Mutating a minibinder against archaeal NusA

The surface covered by this binder lay near the N-terminus of the target, mostly along one face of a helix and the loop leading into it. The target was the probable transcription termination protein NusA from Archaea, possibly a single domain of it, and the binder was a helical miniprotein of 64 residues. All structures and binding outcomes described here were predicted by computer, and none was measured.

Target sequence: MKITLSHEEMHYIALAEDVTGAPIIDCIEMEDRITYIVEKGKLGKAIGKNAKNIKTLEKMLRKEVKFVEYDKDKKSFITNLFKPYKLDEVVVMEGDEGTIVNVTITQDDKGKAIGKNGRNINILREIAKRHHDIIKLKIL

Starting binder: GLTPAEQRLLEEIAAFLREQGVERLDDEEVFQRFLARFGDRGSAAELYRLFVAAAEQVRREAAQ

This is the structural model for those sequences.
């Protein structure tokens, strides 16, 4: 599915490409965070040494900034999406109405992966929907 | 400065924007038409910069 970008999203992407030199595919603005989707293989360049590019963008945008590495393989993308939290298992179930994904994560990381009031998991769900048509993403 | 290729692309974008109407250059619909036509002609940063430059050019022309 081709991603449609608004004027504002394109502006955010252009700023990130200018600061990082890395190719940016998409951005998702939710919950005072801008999450950039970065071309496969370019995550390190996007983040910069000691996260310098993240710090620069956060100051410019006055919002939290995160980068997620794109992958056309669904399991790989979900693994990237949940970083830095390691997933014990990713189960992908394809159906007529769309894709359902269940992930297993260690109990110690589960609360962090969900975030206060579901902040983090809600952002991840939107990204999974936009890029892989994942209609349900569940932490078990 | 712009490369010759970037200058030609800028001129194509400006022509497209003139067709949309100067008063409509801030419309999201116009931006979406721009992306539909030019979206594969460069990176996001390059296209955004050229769109802004072309829109400024078209506005200056209309103000003269």

Each trial mutated the current lead, meaning the best binder up to that point, and was compared with it.

Trial 1, Leu35Phe, was predicted to be neutral. In the binder's second helix, Leu35 rested against target Met10, and the phenylalanine also reached target Met1 and Leu5. The wider hydrophobic contact brought no clear gain, so leucine stayed.

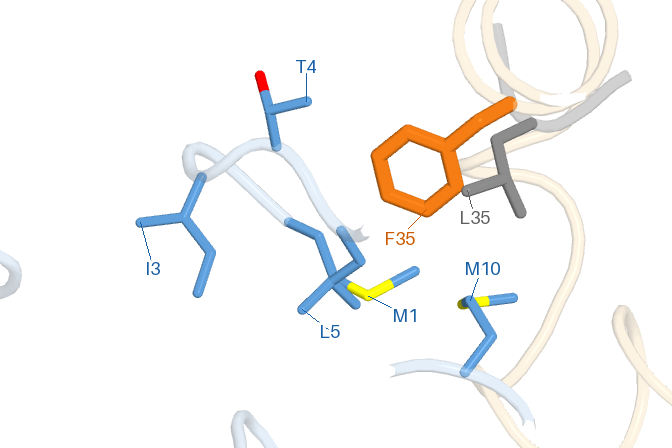
Leu35Phe near target Met1, Leu5 and Met10, with the old side chain in gray, the new one in orange and target residues in blue. Here and below, any dashes link polar atoms that lie close in one sampled model; only those that persist from model to model count as bonds in the text.

In trial 2, Glu28Phe was disfavored by the calculation. Glu28, also in the second helix, lay against target Ser6 and hydrogen-bonded to the backbone of target His7. A phenyl ring cannot make that bond, which may be why the variant had no reliable binding mode.

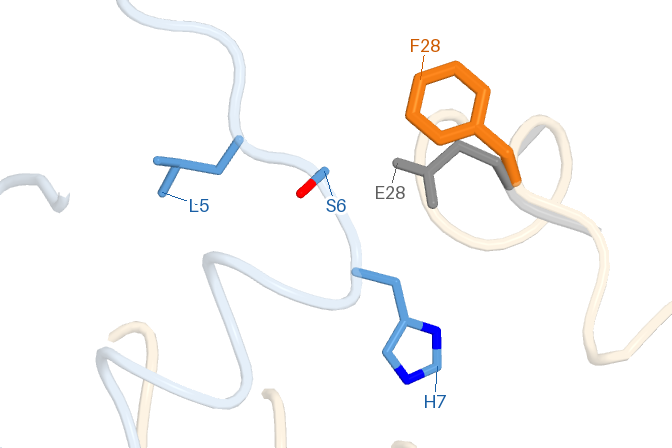
Glu28Phe beside target Leu5, Ser6 and His7.

Trial 3, Ala45Ser, left predicted affinity about the same. From the third helix, Ala45 touched target Ala14 and Glu17 and made a backbone hydrogen bond to the latter. Serine kept these contacts and added another bond to Glu17, perhaps merely replacing one with water. Alanine was retained.

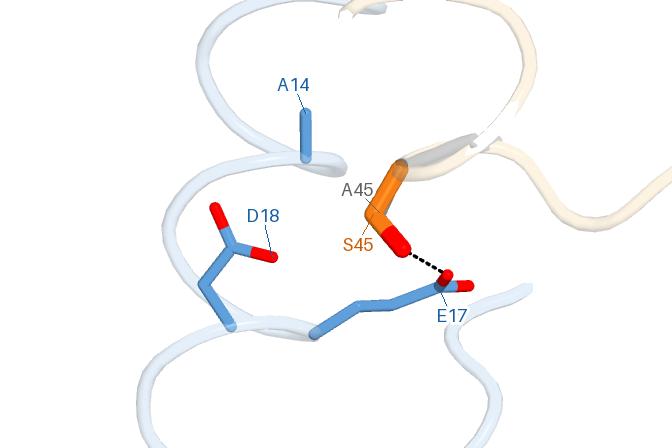
Ala45Ser with target Ala14, Glu17 and Asp18.

Trial 4 combined Phe31Ile/Leu47Met and was inferior by the score. Phe31 in the second helix covered target Ser6, His7 and Met10, whereas Leu47 in the third only grazed Met10. The variant could not be placed with confidence, and this trial alone could not separate the two mutations.

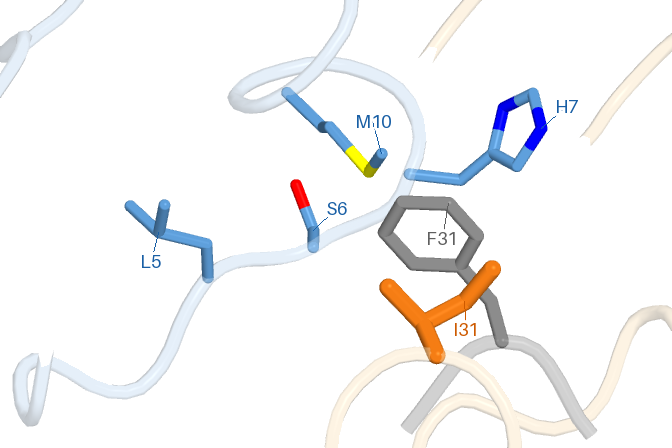
Phe31Ile, from Phe31Ile/Leu47Met, near target Ser6, His7 and Met10.

With Phe31Ile alone in trial 5, predicted affinity decreased. The placement was again uncertain, so this mutation was enough to cause a loss without Leu47Met. Isoleucine branches close to the backbone and probably could not fill the space that the ring had occupied against target His7 and Met10.

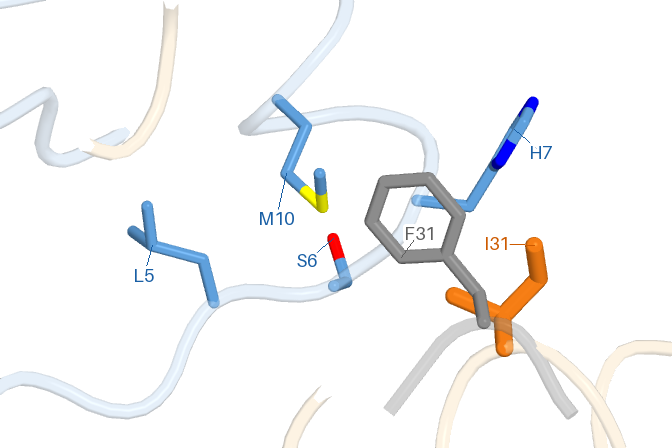
Phe31Ile facing target Leu5, Ser6, His7 and Met10.

Gln32Asn/Tyr48Phe, trial 6, was expected to reduce affinity. Gln32 in the second helix hydrogen-bonded to the backbone of target Leu5, while Tyr48 in the third lay across target His7, Met10, His11 and Ala14. No dependable complex emerged. The shorter amide may have failed to reach, the missing hydroxyl may have mattered, or both.

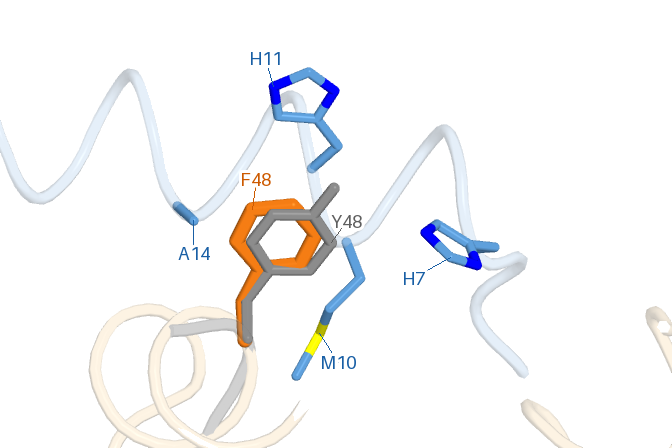
Tyr48Phe, from Gln32Asn/Tyr48Phe, with target His7, Met10, His11 and Ala14.

Trial 7, Ala44Tyr/Tyr48Thr, was predicted to be deleterious. It put a large ring where Ala44, in the third helix, met target Met10 and Ile13, and removed the ring one turn along. Either crowding or lost packing was plausible, but the modelled arrangement was too uncertain to tell.

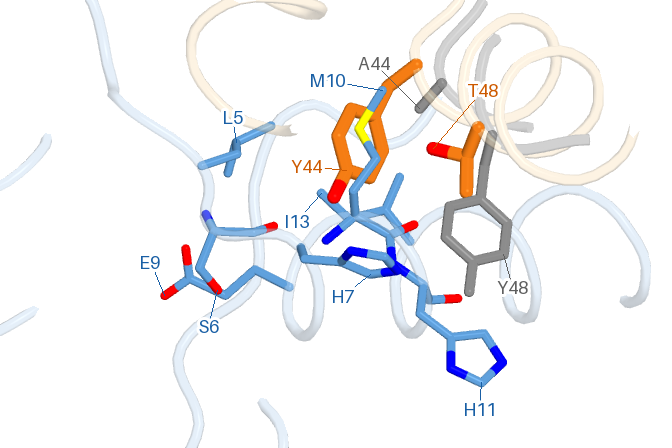
Ala44Tyr/Tyr48Thr near target His7, Met10, His11 and Ile13.

Phe31Asn followed in trial 8, and the calculation disfavored it. A short polar amide was presumably a poor substitute for the ring against target Met10, and no convincing docked position was found. The starting binder remained the current lead.

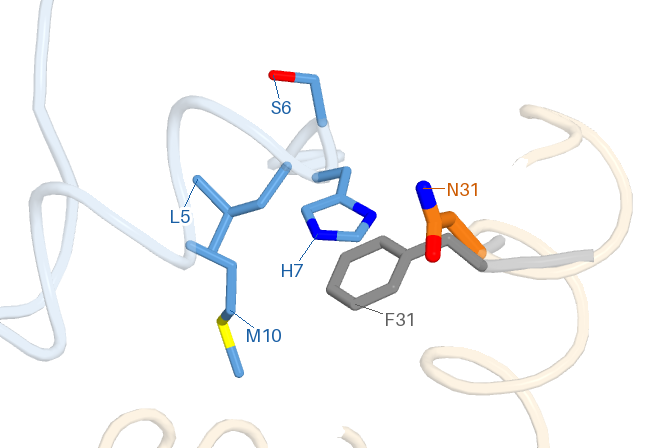
Phe31Asn beside target Ser6, His7 and Met10.

Trial 9 introduced Phe31Met/Gln32Glu, and predicted affinity increased. Met31 kept the contacts with target His7 and Met10 but gave up Ser6. Glu32 leaned on target Thr4, and the hydrogen bond to Leu5 was gone. Elsewhere, binder Leu25, Asp26 and Asp27 gained backbone hydrogen bonds to target His7, while binder Tyr48 lost touch with that histidine. Flexible, unbranched methionine may have let His7 settle against the binder's loop, although neither mutation was tested alone. The double mutant became the current lead.

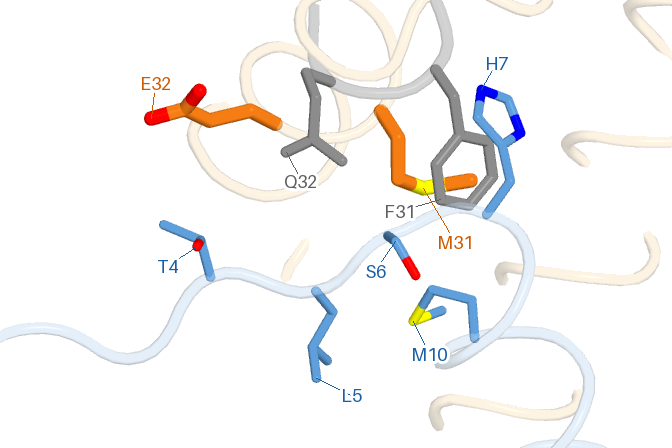
Phe31Met/Gln32Glu with target Thr4, Leu5, Ser6, His7 and Met10.

In trial 10, Glu32Leu was far inferior by the score. Glu32 had lain against target Thr4, and with leucine the binder had no well-defined position. This edge of the site seemed to prefer a polar side chain, though that contact hardly explained the size of the loss.

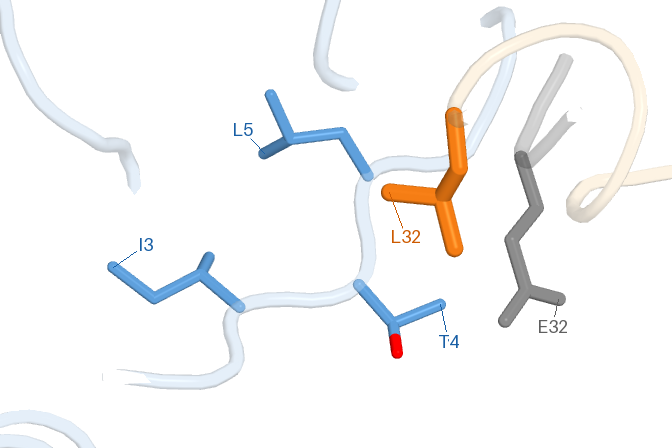
Glu32Leu next to target Ile3, Thr4 and Leu5.

Trial 11, Asp26Gln/Tyr48Phe, was expected to reduce affinity sharply. Asp26 belonged to the loop whose backbone held target His7, and Tyr48 covered target Met10, His11 and Ala14. The variant gave no trustworthy complex. Tyr48Phe had now appeared in two disfavored pairs, which cast suspicion on losing the hydroxyl without isolating that effect.

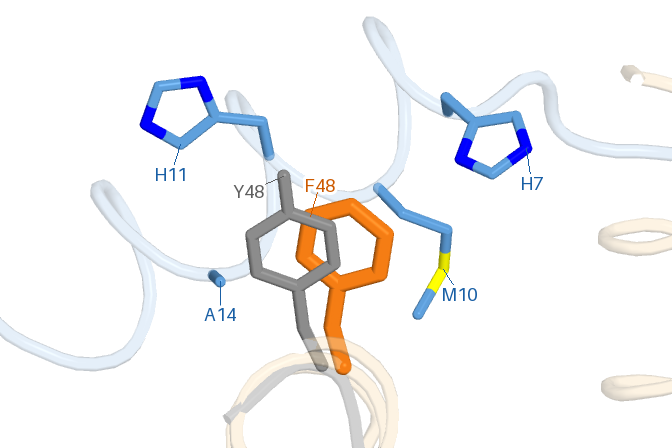
Tyr48Phe, from Asp26Gln/Tyr48Phe, near target Met10, His11 and Ala14.

Asp26Ser/Met31Phe, in trial 12, was strongly disfavored by the calculation. Both replaced residues had contacted target His7, with Met31 also touching Met10, and the new binding mode was unresolved. The restored ring may have conflicted with the new arrangement around His7, or serine may have loosened the loop.

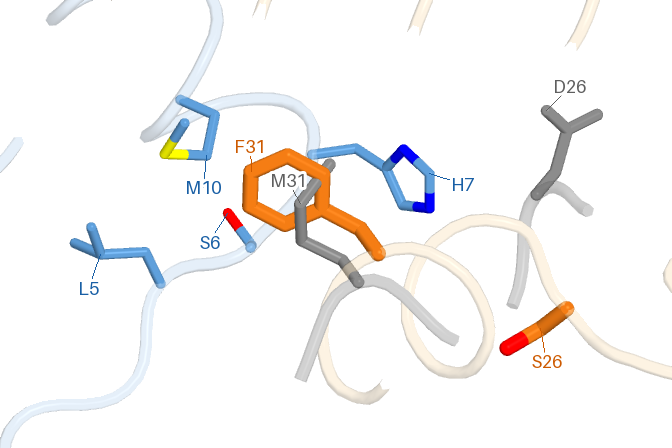
Asp26Ser/Met31Phe with target Leu5, Ser6, His7 and Met10.

Trial 13 tested Ala44Lys, and predicted affinity increased greatly. In the current lead, Ala44 contacted only target Glu17, through packing and a backbone hydrogen bond. Lysine kept the bond, stretched along target Leu5, Met10 and Ile13, and hydrogen-bonded to the backbone of target Ile24. Both parts of the side chain appeared useful, with the hydrocarbon stem covering a nonpolar patch and the amino tip finding a polar partner beyond it. The mutation was carried forward.

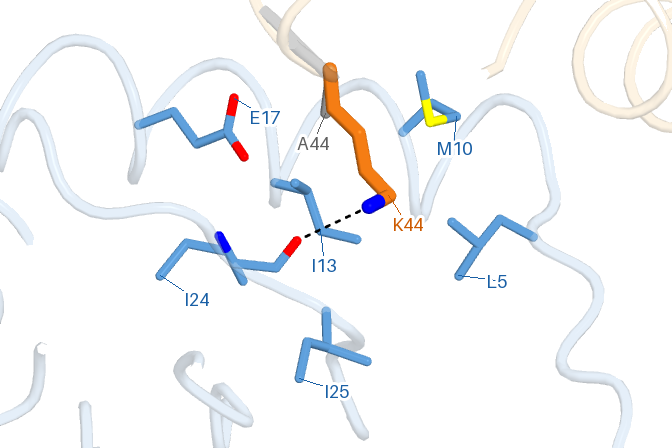
Ala44Lys among target Leu5, Met10, Ile13, Glu17 and Ile24.

For Gly1Pro, trial 14, the predicted effect was neutral. Neither residue made a lasting contact with the target from the binder's N-terminus, and glycine was kept.

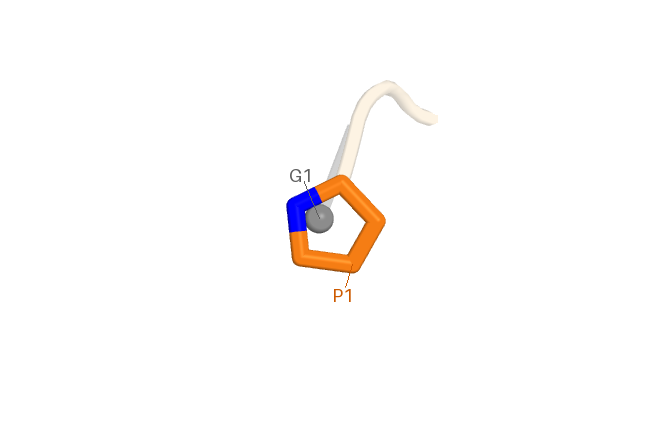
Gly1Pro, with no target residue close enough to be drawn.

In trial 15, Lys44Met was predicted to be highly deleterious. Methionine could in principle cover target Leu5, Met10 and Ile13, but it lacks the charged group that had bonded to the Ile24 backbone. The variant could not be docked reliably, suggesting that a long hydrophobic chain was not enough here.

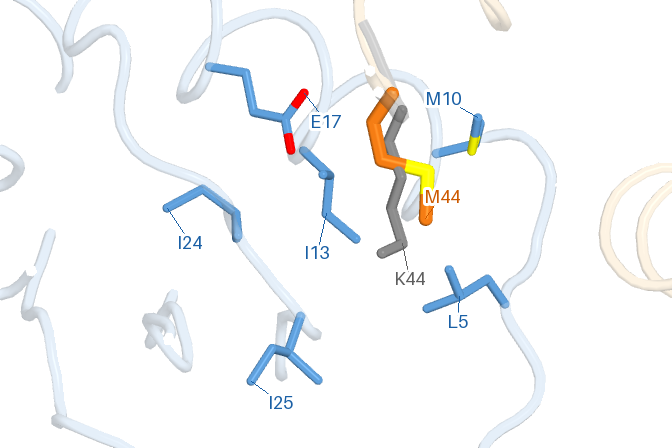
Lys44Met among target Leu5, Met10, Ile13 and Ile24.

Tyr48Glu in trial 16 brought a large decrease in predicted affinity. The tyrosine had spanned target Met10, His11 and Ala14, and no credible placement survived its replacement. Glutamate probably offered too little surface and put a charge against a partly nonpolar patch.

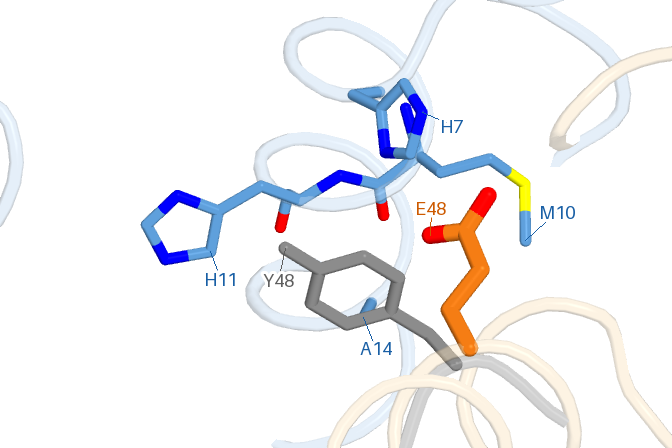
Tyr48Glu facing target Met10, His11 and Ala14.

Trial 17, Glu46Lys, was favored by the calculation. Neither residue at this third-helix position engaged the target consistently, so direct contacts did not explain the gain. One possibility was that reversing the charge suited a helix facing the acidic target residues Glu17 and Asp18. This variant became the current lead.

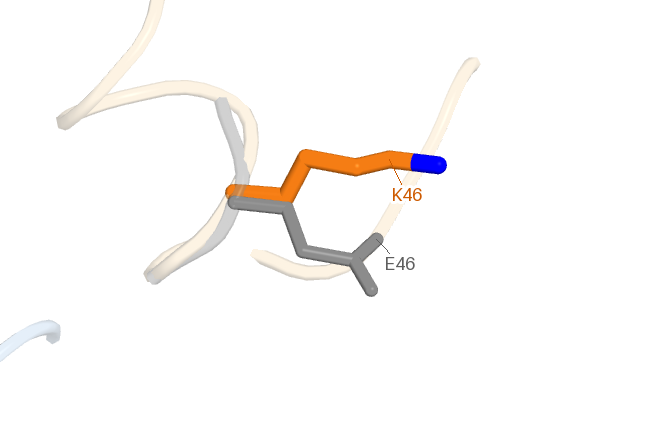
Glu46Lys, with no target residue near enough to be shown.

Tyr48Leu, trial 18, was markedly inferior by the score. The binder adopted a different pose, in which Leu48 touched target Glu89, Val91 and Leu140 instead of Met10, His11 and Ala14. Hydrophobic character alone apparently could not replace the tyrosine at the original site.

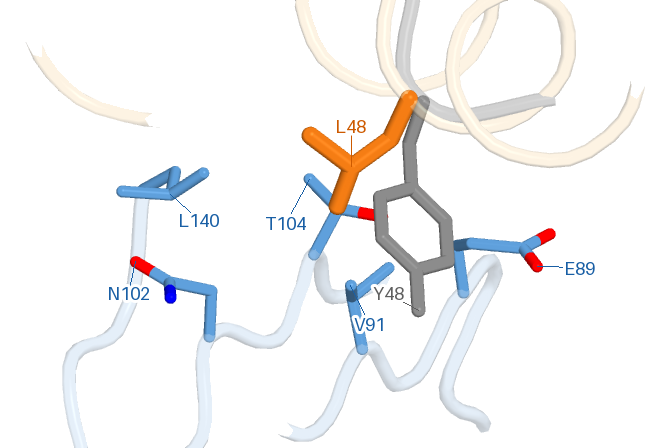
Tyr48Leu with target Glu89, Val91 and Leu140.

Trial 19 paired Asp26Ile/Arg49Val and was expected to reduce affinity substantially. Asp26 had made a backbone hydrogen bond to target His7, and Arg49 in the third helix had formed a salt bridge with target Asp18. Valine cannot make that bridge, and isoleucine may have distorted the loop. With no reliable structure, the loss could not be assigned to either mutation.

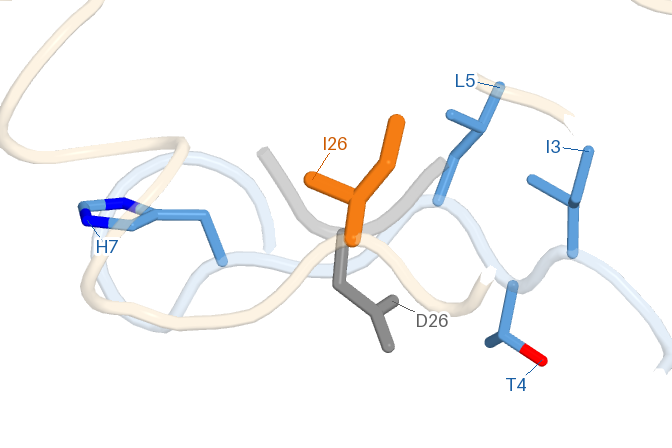
Asp26Ile, from Asp26Ile/Arg49Val, near target Thr4, Leu5 and His7.

The best design overall came from trial 17 and carried Phe31Met/Gln32Glu/Ala44Lys/Glu46Lys. It was far superior to the starting binder by the score, and its interface was predicted with confidence.

Final binder: GLTPAEQRLLEEIAAFLREQGVERLDDEEVMERFLARFGDRGSKAKLYRLFVAAAEQVRREAAQ

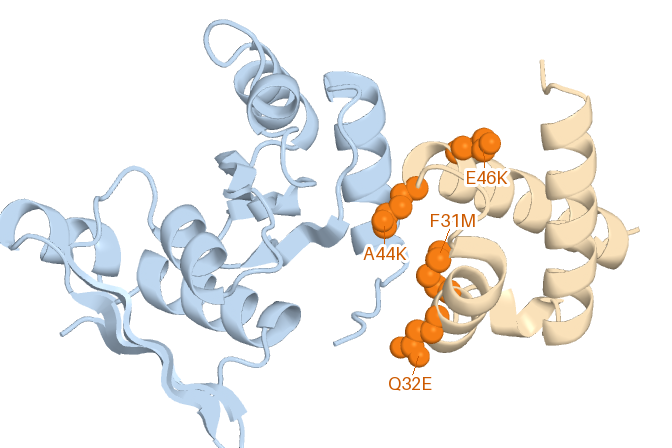
The whole final complex, with the target in pale blue, the binder in pale orange and side chains that differ from the start as orange spheres.

Taken together, the predictions favored a binder that surrounded target His7 and Met10. His7 was held by the backbone of binder residues 25 to 27, by a hydrogen bond from Glu28 and by packing from Met31 and Phe51. Met10 was covered by binder Met31, Leu35, Lys44 and Tyr48. The clearest single gain came from lysine at position 44, which combined a long nonpolar stem with a donor for the target Ile24 backbone.

The calculations also preferred flexible methionine at binder position 31 together with glutamate at 32, tyrosine at 48, and lysine over glutamate at 46. Position 35 accepted leucine or phenylalanine, and position 45 accepted alanine or serine. Binder Asp26 and the Arg49 salt bridge to target Asp18 looked worth keeping, though both were changed only in double mutants. The changes to avoid, by these predictions, were hydrophobic replacements for Glu28, Glu32 or Lys44, isoleucine or asparagine at 31, and loss of the aromatic ring at 48.